The target is a B12-binding domain-containing protein from Ascaridoidea.

Target sequence: MFTTFLCKCTHLLLPSRLFVGTLNGSKQFICAAPSSNKIINDVLSRVKVFVEREGRQPRILLSRMDKNGLNINTTGIAIRFADLGFDVDLGPQHLSPEETARQSVNADVHVVGACNVATESLASVLALRRELERLGRPDILVIASGAIPKEHHEALYAAGASAIFTHEGDIPDCALQALNELEALLPSDDSTTCSA

Starting minibinder sequence: GREEAEELKRRYPLTSKFLALRRRWFLDMYAEERRKGGLEGAEEFKAKFLKKLRAKLAKLAAMGTEELRREIEEILSIEDDEEFYRFIMAFQ

In silico complex, binder last:
Amino acid sequence: MFTTFLCKCTHLLLPSRLFVGTLNGSKQFICAAPSSNKIINDVLSRVKVFVEREGRQPRILLSRMDKNGLNINTTGIAIRFADLGFDVDLGPQHLSPEETARQSVNADVHVVGACNVATESLASVLALRRELERLGRPDILVIASGAIPKEHHEALYAAGASAIFTHEGDIPDCALQALNELEALLPSDDSTTCSA
Amino acid sequence: GREEAEELKRRYPLTSKFLALRRRWFLDMYAEERRKGGLEGAEEFKAKFLKKLRAKLAKLAAMGTEELRREIEEILSIEDDEEFYRFIMAFQ
């Protein structure tokens, strides 16, 4: 995470991934609370281990399924996942769930992010999960993203979403949850290394 | 060749894309391992690849539909590692 974050003092009032204490003339915050920094460091460490076990970075396809032409900031989402050590693929806009699943299989991704408006998130997750299963890749995880009311989250998990995020600040937690599931799907490592 | 690869796609419609992608990845990494550690290192990498691939296929069978499981059980019935390797290398 750190450490050598560039000091980019675009203006003292803009908190971002810049160093704390250099962003404004008053109180300055690191990008998140201390527990968020711990999560980010956890993700970075887990990605390094994942690369050793899998042979490549965890790869995520971000599918821009916005039907109404509203701008979802998938570029910002992509930067956050890339900073966490993911290999990020930006999908074309307006793909159907079936097209998104096929692209995910063809690119052999570990995770597909369904970036939707809230009212279509459940249908998109259901269709993605169904199509991934039909294509022989039930192991590809689905993450739901968008302005999704909390009351819809349980249904999304029941539909097979591995994680949900509504803001870029949620992405470290989302990545951690995805890594937990991905690690469970990895074959047992060759324990030719010694104990531990 | 190409005719064999097309037959494998027909026989294994659910697993053939996955295996072809894993074959391609393996060949790239094997070449890299050979440059780094010579034949001995590359052969060790091959053995680990086959073991991990079998385990991954078993995980997919456990998660998938009956049709996927049937394909994978047939594939995993090839117990000899050299025969299994040649089988995997035939996917395109």
């Amino acid at each position: 995470m750190f450490t050598t974050f560039l000091c980019k003092c675009t203006h003292l009032l803009l908190p971002s991934r810049l160093f704390v204490g250099t962003l404004n003339g008053s109180k300055q915050f690191i990008c998140a609370a201390p527990s968020s920094n711990k999560i980010i460091n956890d993700v970075l460490s887990r990605v390094k281990v994942f690369v050793e076990r899998e042979g490549r970075q965890p790869r995520i396809l971000l599918s821009r399924m916005d039907k109404n032409g509203l701008n979802i900031n998938t570029t910002g989402i992509a930067i956050r996942f890339a900073d966490l050590g993911f290999d990020v693929d930006l999908g074309p806009q307006h793909l159907s769930p079936e097209e998104t699943a096929r692209q995910s299989v063809n690119a052999d991704v570990h995770v597909v992010g369904a970036c939707n408006v809230a009212t279509e998130s459940l249908a998109s997750v259901l269709a993605l999960r169904r199509e991934l299963e039909r294509l022989g890749r039930p192991d590809i995880l689905v993450i739901a993203s968008g302005a999704i009311p909390k009351e819809h989250h349980e249904a999304l998990y029941a539909a097979g979403a591995s994680a949900i995020f509504t803001h870029e600040g949620d992405i470290p937690d989302c990545a951690l949850q995805a890594l937990n599931e991905l690690e469970a799907l990895l074959p047992s490592d060759d324990s030719t290394t010694c104990s531990a | 060749g190409r005719e064999e690869a097309e037959e494998l796609k027909r026989r294994y419609p659910l697993t053939s894309k996955f295996l072809a992608l894993r074959r391609r990845w393996f060949l790239d990494m094997y070449a890299e391992e050979r440059r780094k550690g010579g034949l001995e290192g590359a052969e060790e990498f091959k053995a680990k690849f086959l073991k991990k691939l079998r385990a991954k296929l078993a995980k997919l069978a456990a998660m998938g539909t009956e049709e996927l499981r049937r394909e994978i059980e047939e594939i995993l019935s090839i117990e000899d590692d050299e025969e299994f390797y040649r089988f995997i290398m035939a996917f395109q």

Every structure and every change in binding described here comes from a computational prediction, not from a measurement.

## Trial 1: positions 17 and 21

What do p.Lys17Arg and p.Leu21Ser do together in the binder's second helix?

Result: The pair is predicted to be harmless but brings no gain, so the starting design remains the parent sequence. Lys17 only grazes target Val105 and Asn106, and Leu21 grazes those and Asp108. In a shifted pose, Arg17 rests against Val105 and Ser21 against Asp108, yet the closer contact gives no predicted advantage.

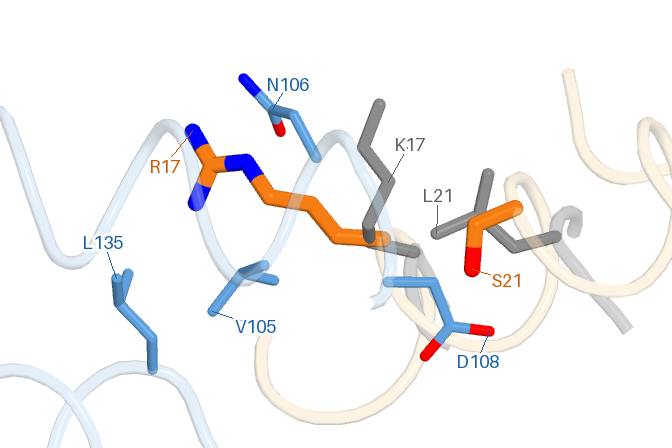
Edits p.Lys17Arg and p.Leu21Ser, with old side chains in gray, new ones in orange, and target Val105, Asn106, Asp108 and Leu135 in blue. Throughout, dashed lines are the polar contacts of just the one model drawn; some don't hold up in repeat predictions, and the text doesn't count them.

## Trial 2: position 21

How does the second helix respond to an aromatic ring, introduced by p.Leu21Phe?

Result: Predicted affinity is lower, and the edit is dropped. Phe21 leans on target Asp108, which leucine only brushes, and the pose shifts, with binder Lys17 gaining a hydrogen bond to target Asn106. A large nonpolar ring may be a poor neighbor for a carboxylate, shielding it from water without offering a polar partner.

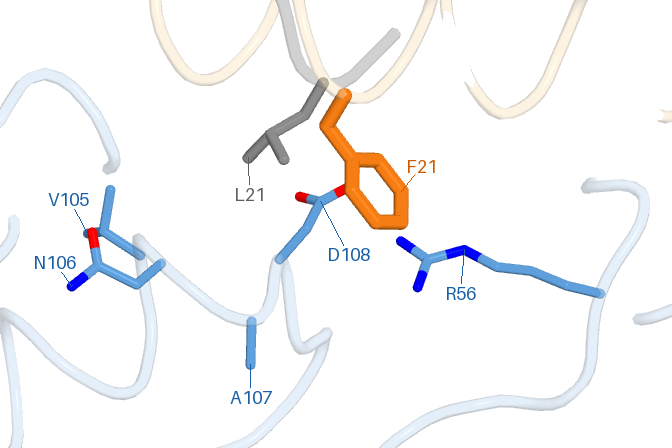
Edit p.Leu21Phe beside target Arg56, Val105, Asn106 and Asp108.

## Trial 3: positions 55 and 60

What follows from p.Ala55Ser and p.Leu60Pro in the binder's third helix?

Result: The variant underperforms severely in silico and is discarded. In the parent sequence, Ala55 sits against target Pro187, and Leu60 against target Pro138 and Asp139. The variant cannot be placed reliably on the target. Proline breaks a helix's backbone hydrogen bonding, making it the likelier cause, though the edits are not tested separately.

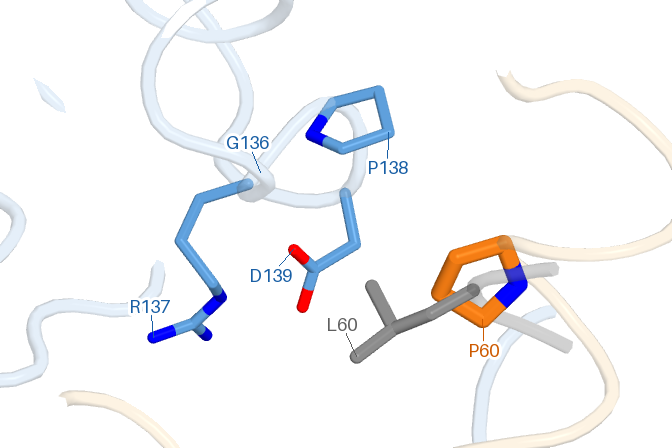
Edit p.Leu60Pro, with the variant overlaid on the earlier pose near target Gly136, Arg137, Pro138 and Asp139.

## Trial 4: position 21

What happens when p.Leu21His puts an imidazole ring in the second helix?

Result: The edit is predicted to be helpful and enters the parent sequence. Where leucine makes only glancing contact, His21 hydrogen-bonds to the backbone of target Asn106 and lies against Asp108. The pose shifts, and binder Lys17 also bonds to Asn106. Because that lysine bond appears with Phe21 too, the histidine's own polar contact is the more plausible source of the gain.

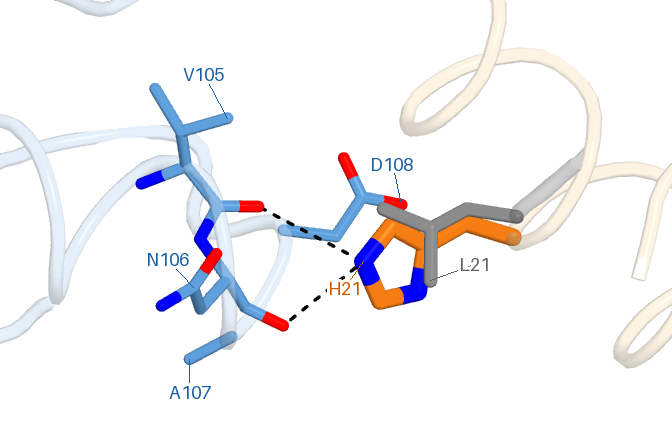
Edit p.Leu21His with target Val105, Asn106, Ala107 and Asp108.

## Trial 5: position 60

Does moving a side-chain branch point, through p.Leu60Ile, matter in the third helix?

Result: Predicted affinity is essentially unchanged, and the parent sequence keeps leucine. Ile60 meets target Pro138 and Asp139 just as Leu60 does. The two side chains are equal in size and both nonpolar, which probably lets either fill this space.

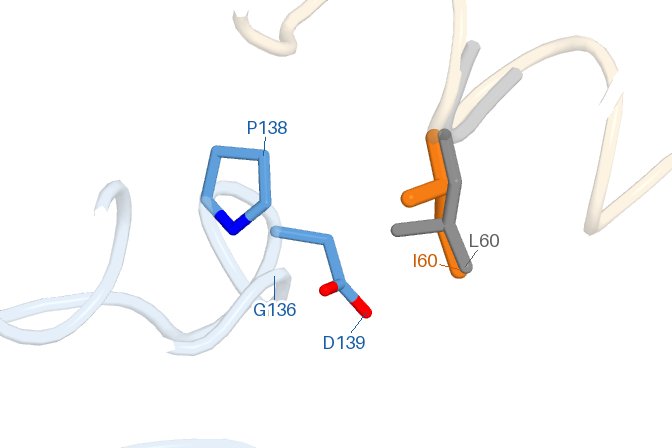
Edit p.Leu60Ile next to target Gly136, Pro138 and Asp139.

## Trial 6: positions 25 and 26

What is the effect of replacing two second-helix aromatics through p.Trp25Glu and p.Phe26Leu?

Result: The predicted effect is negative, so neither edit is kept. Trp25 lies against target Gly55 and hydrogen-bonds to its backbone, whereas Glu25 finds no lasting partner and the binder adopts a different pose. Binder position 26 has no stable target contact before or after. The new charge, the lost ring or altered packing within the binder could each contribute.

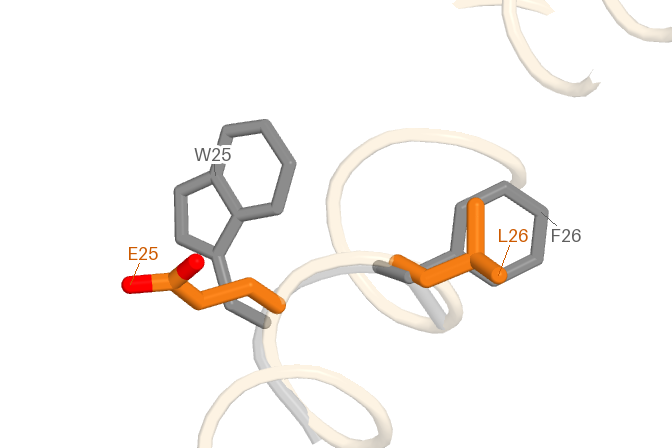
Edits p.Trp25Glu and p.Phe26Leu, with the old binder overlaid on the new pose and no target residue near enough to draw.

## Trial 7: position 29

What does a positive charge further along the second helix, from p.Met29Lys, do?

Result: The predicted effect is neutral, and the parent sequence stands. Met29 makes no consistent contact with the target, and Lys29 only just reaches target Gly55. This position seems to lie at the rim of the interface, where a charged tip can stay in water.

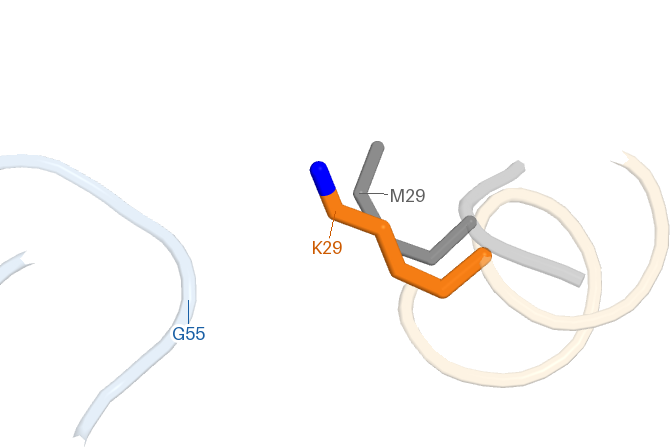
Edit p.Met29Lys near target Gly55.

## Trial 8: position 68

How does the binder fare with p.Leu68Ser in its fourth helix?

Result: It underperforms in silico, so leucine stays. Leu68 covers target Gly136 and Pro138, while the short, polar serine merely skims Gly136. Binder Leu60 also loses its contact with Pro138, suggesting that the two leucines form a shared nonpolar surface against this target loop.

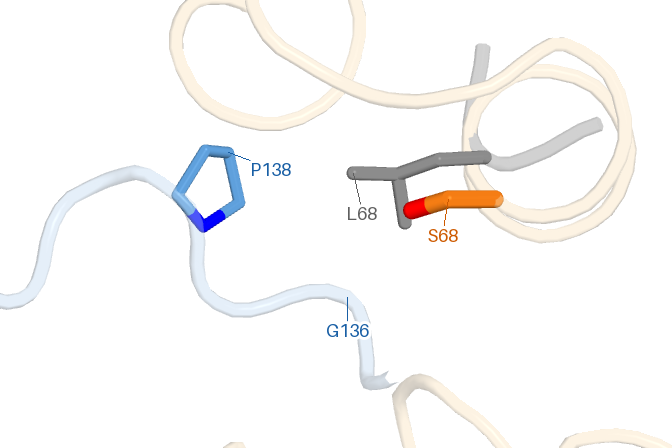
Edit p.Leu68Ser facing target Gly136 and Pro138.

## Trial 9: position 14

What happens when p.Leu14Ala shortens a side chain in a binder loop?

Result: Predicted affinity is far lower, and the edit is rejected. Leu14 nestles against target Leu135, but with alanine no dependable binding arrangement emerges. A methyl group probably cannot reach across the gap, pointing to this leucine pairing as a hydrophobic anchor.

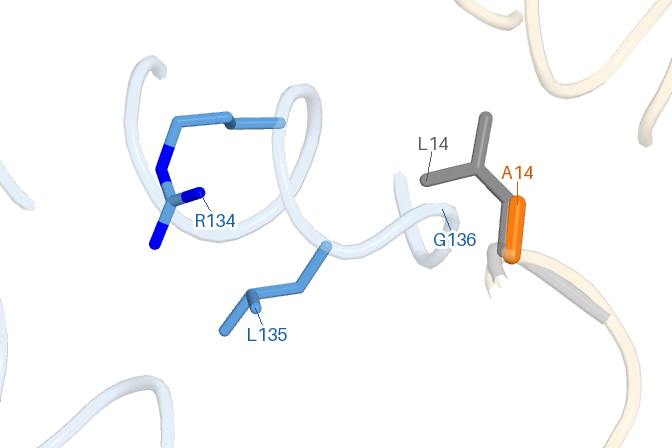
Edit p.Leu14Ala with target Arg134, Leu135 and Gly136.

## Trial 10: positions 21 and 68

What comes of combining p.His21Lys in the second helix with p.Leu68Ile in the fourth?

Result: The combination is predicted to be very harmful and is not kept. Lys21 gives up histidine's contacts with target Asn106 and Asp108 and lands near the likewise positive target Arg137. Ile68 meets target Glu133 instead of Gly136 and Pro138. As the pose shifts, binder Lys17 loses its bond to Asn106, binder Phe18 leaves Arg137, and binder Arg22 moves away from the like charge of target Arg56. Repulsion at Lys21 and displaced packing are both plausible causes, so neither edit alone takes the blame.

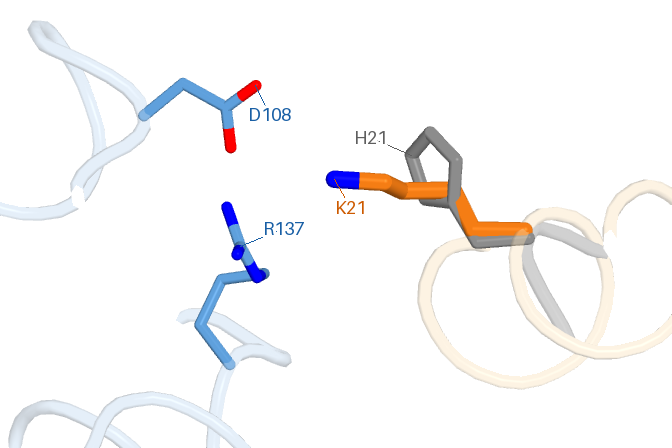
Edit p.His21Lys near target Asp108 and Arg137, with the old binder overlaid on the new pose.

## Trial 11: position 68

How does a larger side chain, from p.Leu68Tyr, behave in the fourth helix?

Result: The predicted effect is strongly negative, and the parent sequence is unchanged. Leucine's fit against target Gly136 and Pro138 gives way to a complex too uncertain to interpret. Tyrosine may be too bulky here. Together with the serine result, this suggests a site that is selective about size and shape.

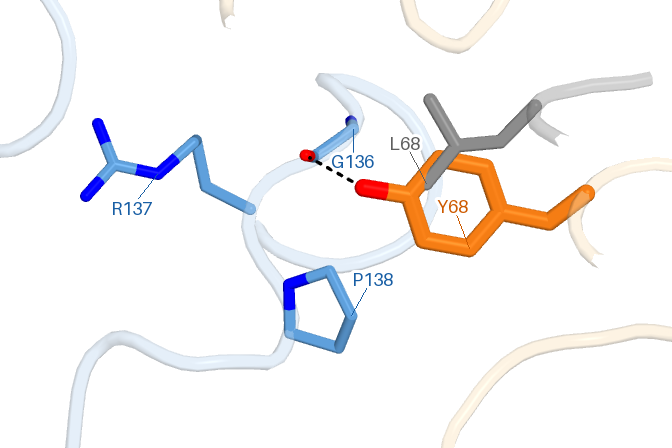
Edit p.Leu68Tyr beside target Gly136, Arg137 and Pro138.

## Trial 12: positions 18 and 51

What do p.Phe18Tyr in the second helix and p.Lys51Arg in the third do together?

Result: The variant outperforms the parent sequence in silico and replaces it. Tyr18 keeps phenylalanine's contact with target Arg137. Binder position 51 trades a salt bridge with target Asp190 for a hydrogen bond to the backbone of Ser188 and contact with Ser191. Arginine's broad guanidinium group is well suited to bonding with backbone carbonyls. The visible change is at position 51, but either edit could supply the benefit.

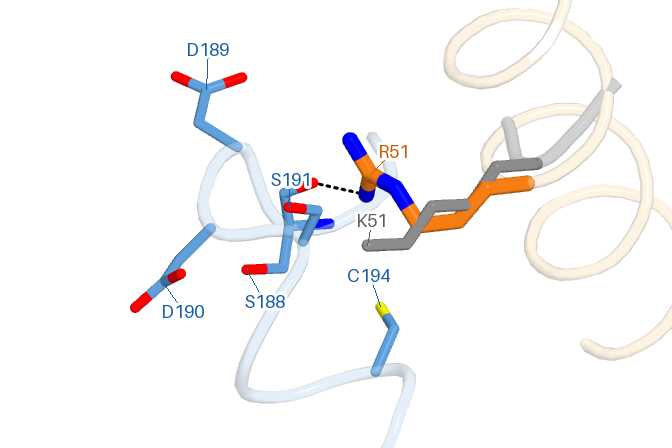
Edit p.Lys51Arg with target Ser188, Asp189, Asp190 and Ser191.

## Trial 13: position 25

What does p.Trp25Lys do in the second helix?

Result: Predicted affinity is much lower, so tryptophan is retained. The packing and backbone hydrogen bond at target Gly55 disappear, and in a different pose Lys25 only brushes target Pro187. Gly55 lies near target Arg53 and Arg56 in the chain, so an added positive charge may be unwelcome there.

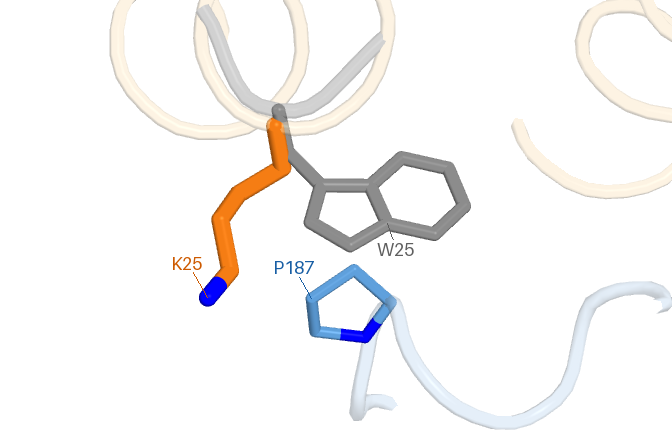
Edit p.Trp25Lys near target Pro187, with the old binder overlaid on the new pose.

## Trial 14: positions 21 and 51

What happens when p.His21Ala accompanies p.Arg51Lys, a return to the starting residue in the third helix?

Result: This variant underperforms by a wide margin in silico and is set aside. Ala21 still touches target Asp108 but lacks the bond to the Asn106 backbone. Lys51 loses arginine's contacts with target Ser188 and Ser191 and finds no stable replacement.

Elsewhere, binder Lys17, Tyr18 and Arg24 gain contacts with target Val105, Asp108 and Asn106, respectively. However, binder Leu14 leaves target Leu135, binder Lys52 leaves target Pro187, and binder Trp25 loses its bond to target Gly55. The new contacts apparently do not compensate, and each edit's share remains unresolved.

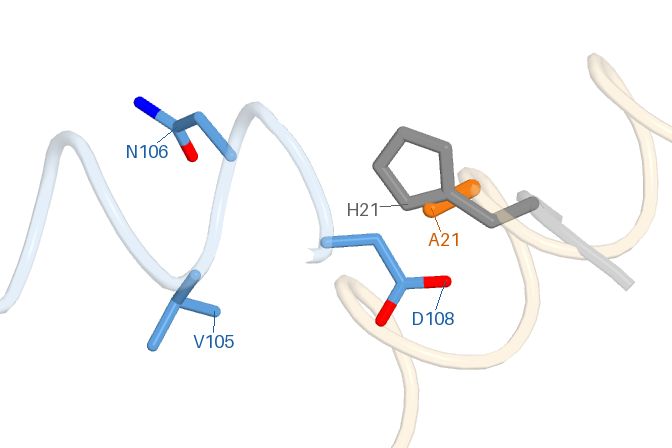
Edit p.His21Ala beside target Val105, Asn106 and Asp108.

## Trial 15: position 14

How does a polar side chain, introduced by p.Leu14Gln, fare in the binder loop?

Result: The edit is predicted to be harmful and is not adopted. Gln14 exchanges leucine's contact with target Leu135 for a hydrogen bond to the backbone of target Arg134 and contact with Gly136. Glutamine has reach that alanine lacks, but its polar bond seems to be worth less than the hydrophobic contact it replaces.

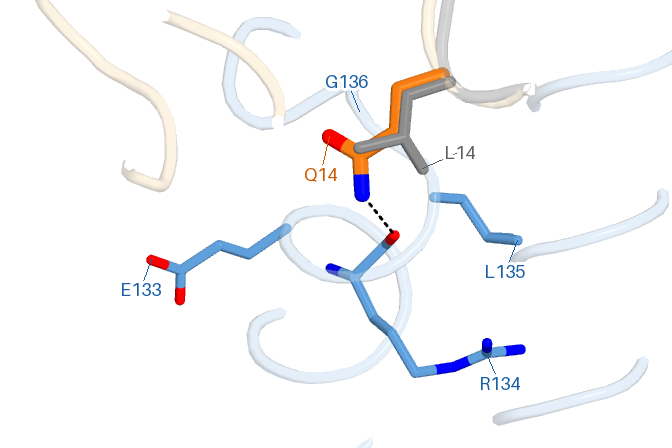
Edit p.Leu14Gln with target Glu133, Arg134, Leu135 and Gly136.

## Trial 16: positions 17 and 39

What follows from p.Lys17Arg in the second helix and p.Leu39Lys in the third?

Result: Together they have a negative predicted effect, and both are dropped. Arg17 preserves the hydrogen bond to target Asn106 and also presses against that residue. Neither Leu39 nor Lys39 holds a target contact. The contacts do not explain the decline, though replacing Leu39 might disturb the binder's own fold.

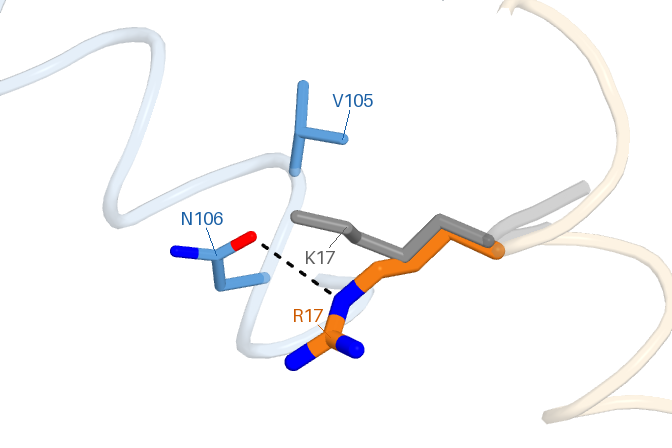
Edit p.Lys17Arg next to target Val105 and Asn106.

## Trial 17: position 25

What does a small, uncharged side chain from p.Trp25Ser do in the second helix?

Result: The edit is predicted to be harmless, though without a gain the parent sequence keeps Trp25. Ser25 loses tryptophan's contacts with target Gly55, and binder Lys52 loses a salt bridge to target Asp189. These contacts therefore look dispensable. The earlier declines with glutamate and lysine may owe more to charge than to the missing ring, although glutamate comes with a second edit.

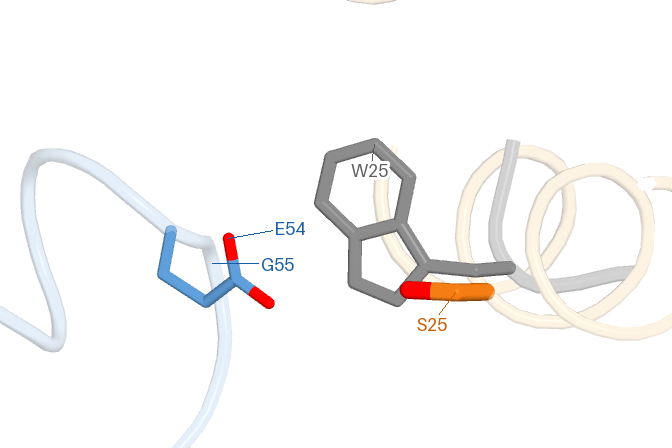
Edit p.Trp25Ser near target Glu54 and Gly55.

## Trial 18: position 60

How does the third helix respond to p.Leu60Tyr?

Result: Predicted affinity is sharply lower, and leucine stays. Leu60 rests on target Asp139 in the parent sequence, whereas the tyrosine variant has no trustworthy placement. Since isoleucine is tolerated, the site probably accepts a medium aliphatic side chain but lacks room for a long, rigid ring.

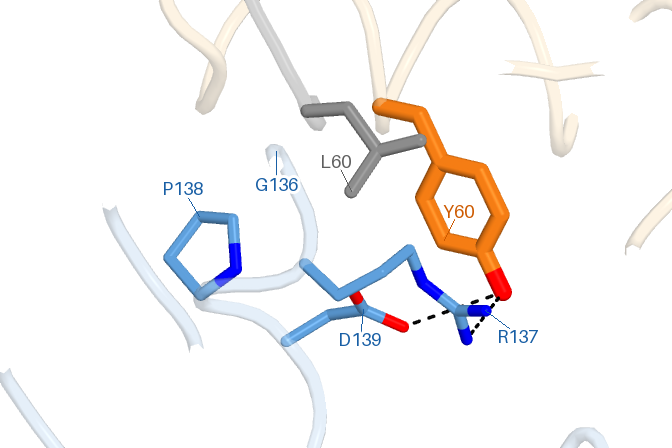
Edit p.Leu60Tyr with target Gly136, Arg137, Pro138 and Asp139.

## What the predictions favor

The best design carries p.Phe18Tyr, p.Leu21His and p.Lys51Arg. It far outperforms the starting design in silico, and its interface is predicted with confidence.

Final sequence: GREEAEELKRRYPLTSKYLAHRRRWFLDMYAEERRKGGLEGAEEFKAKFLRKLRAKLAKLAAMGTEELRREIEEILSIEDDEEFYRFIMAFQ

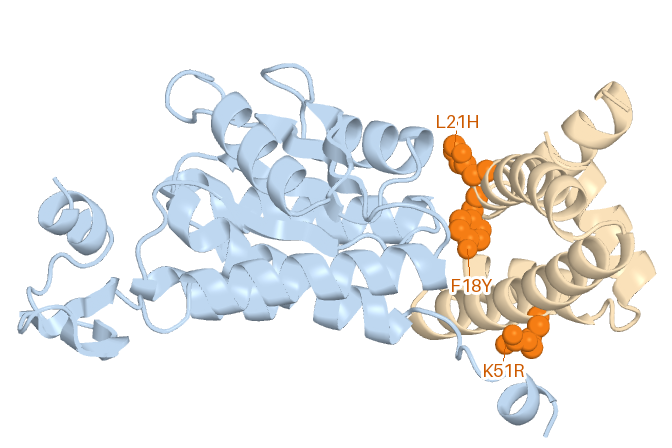
The whole final complex, with the target in pale blue, the binder in pale orange and side chains that differ from the start as orange spheres.

Along target residues 135 to 139, the predictions favor medium aliphatic side chains: leucine at binder positions 14 and 68, and leucine or isoleucine at 60. An aromatic ring at binder position 18 lies against target Arg137.

On either side, they favor hydrogen bonds to the target backbone. Binder His21 at target Asn106 is the only gain traced to a single edit, while binder Arg51 at target Ser188 is favored in combination with Tyr18. The modelled interface also includes a hydrogen bond from binder Lys17 to target Asn106, and salt bridges from binder Arg22, Lys52 and Lys56 to target Asp108, Asp189 and Asp139, respectively. Those three salt-bridging positions are never edited, so their importance is uncertain.

The predictions argue against shrinking binder Leu14 or Leu68 or making them polar, and against tyrosine at 60 or 68, phenylalanine at 21 and lysine at 25. Paired edits also cast doubt on proline at 60, isoleucine at 68, lysine or alanine at 21, and glutamate at 25. Overall, they favor keeping the snug leucine contacts and placing hydrogen-bond donors where the target's backbone is within reach.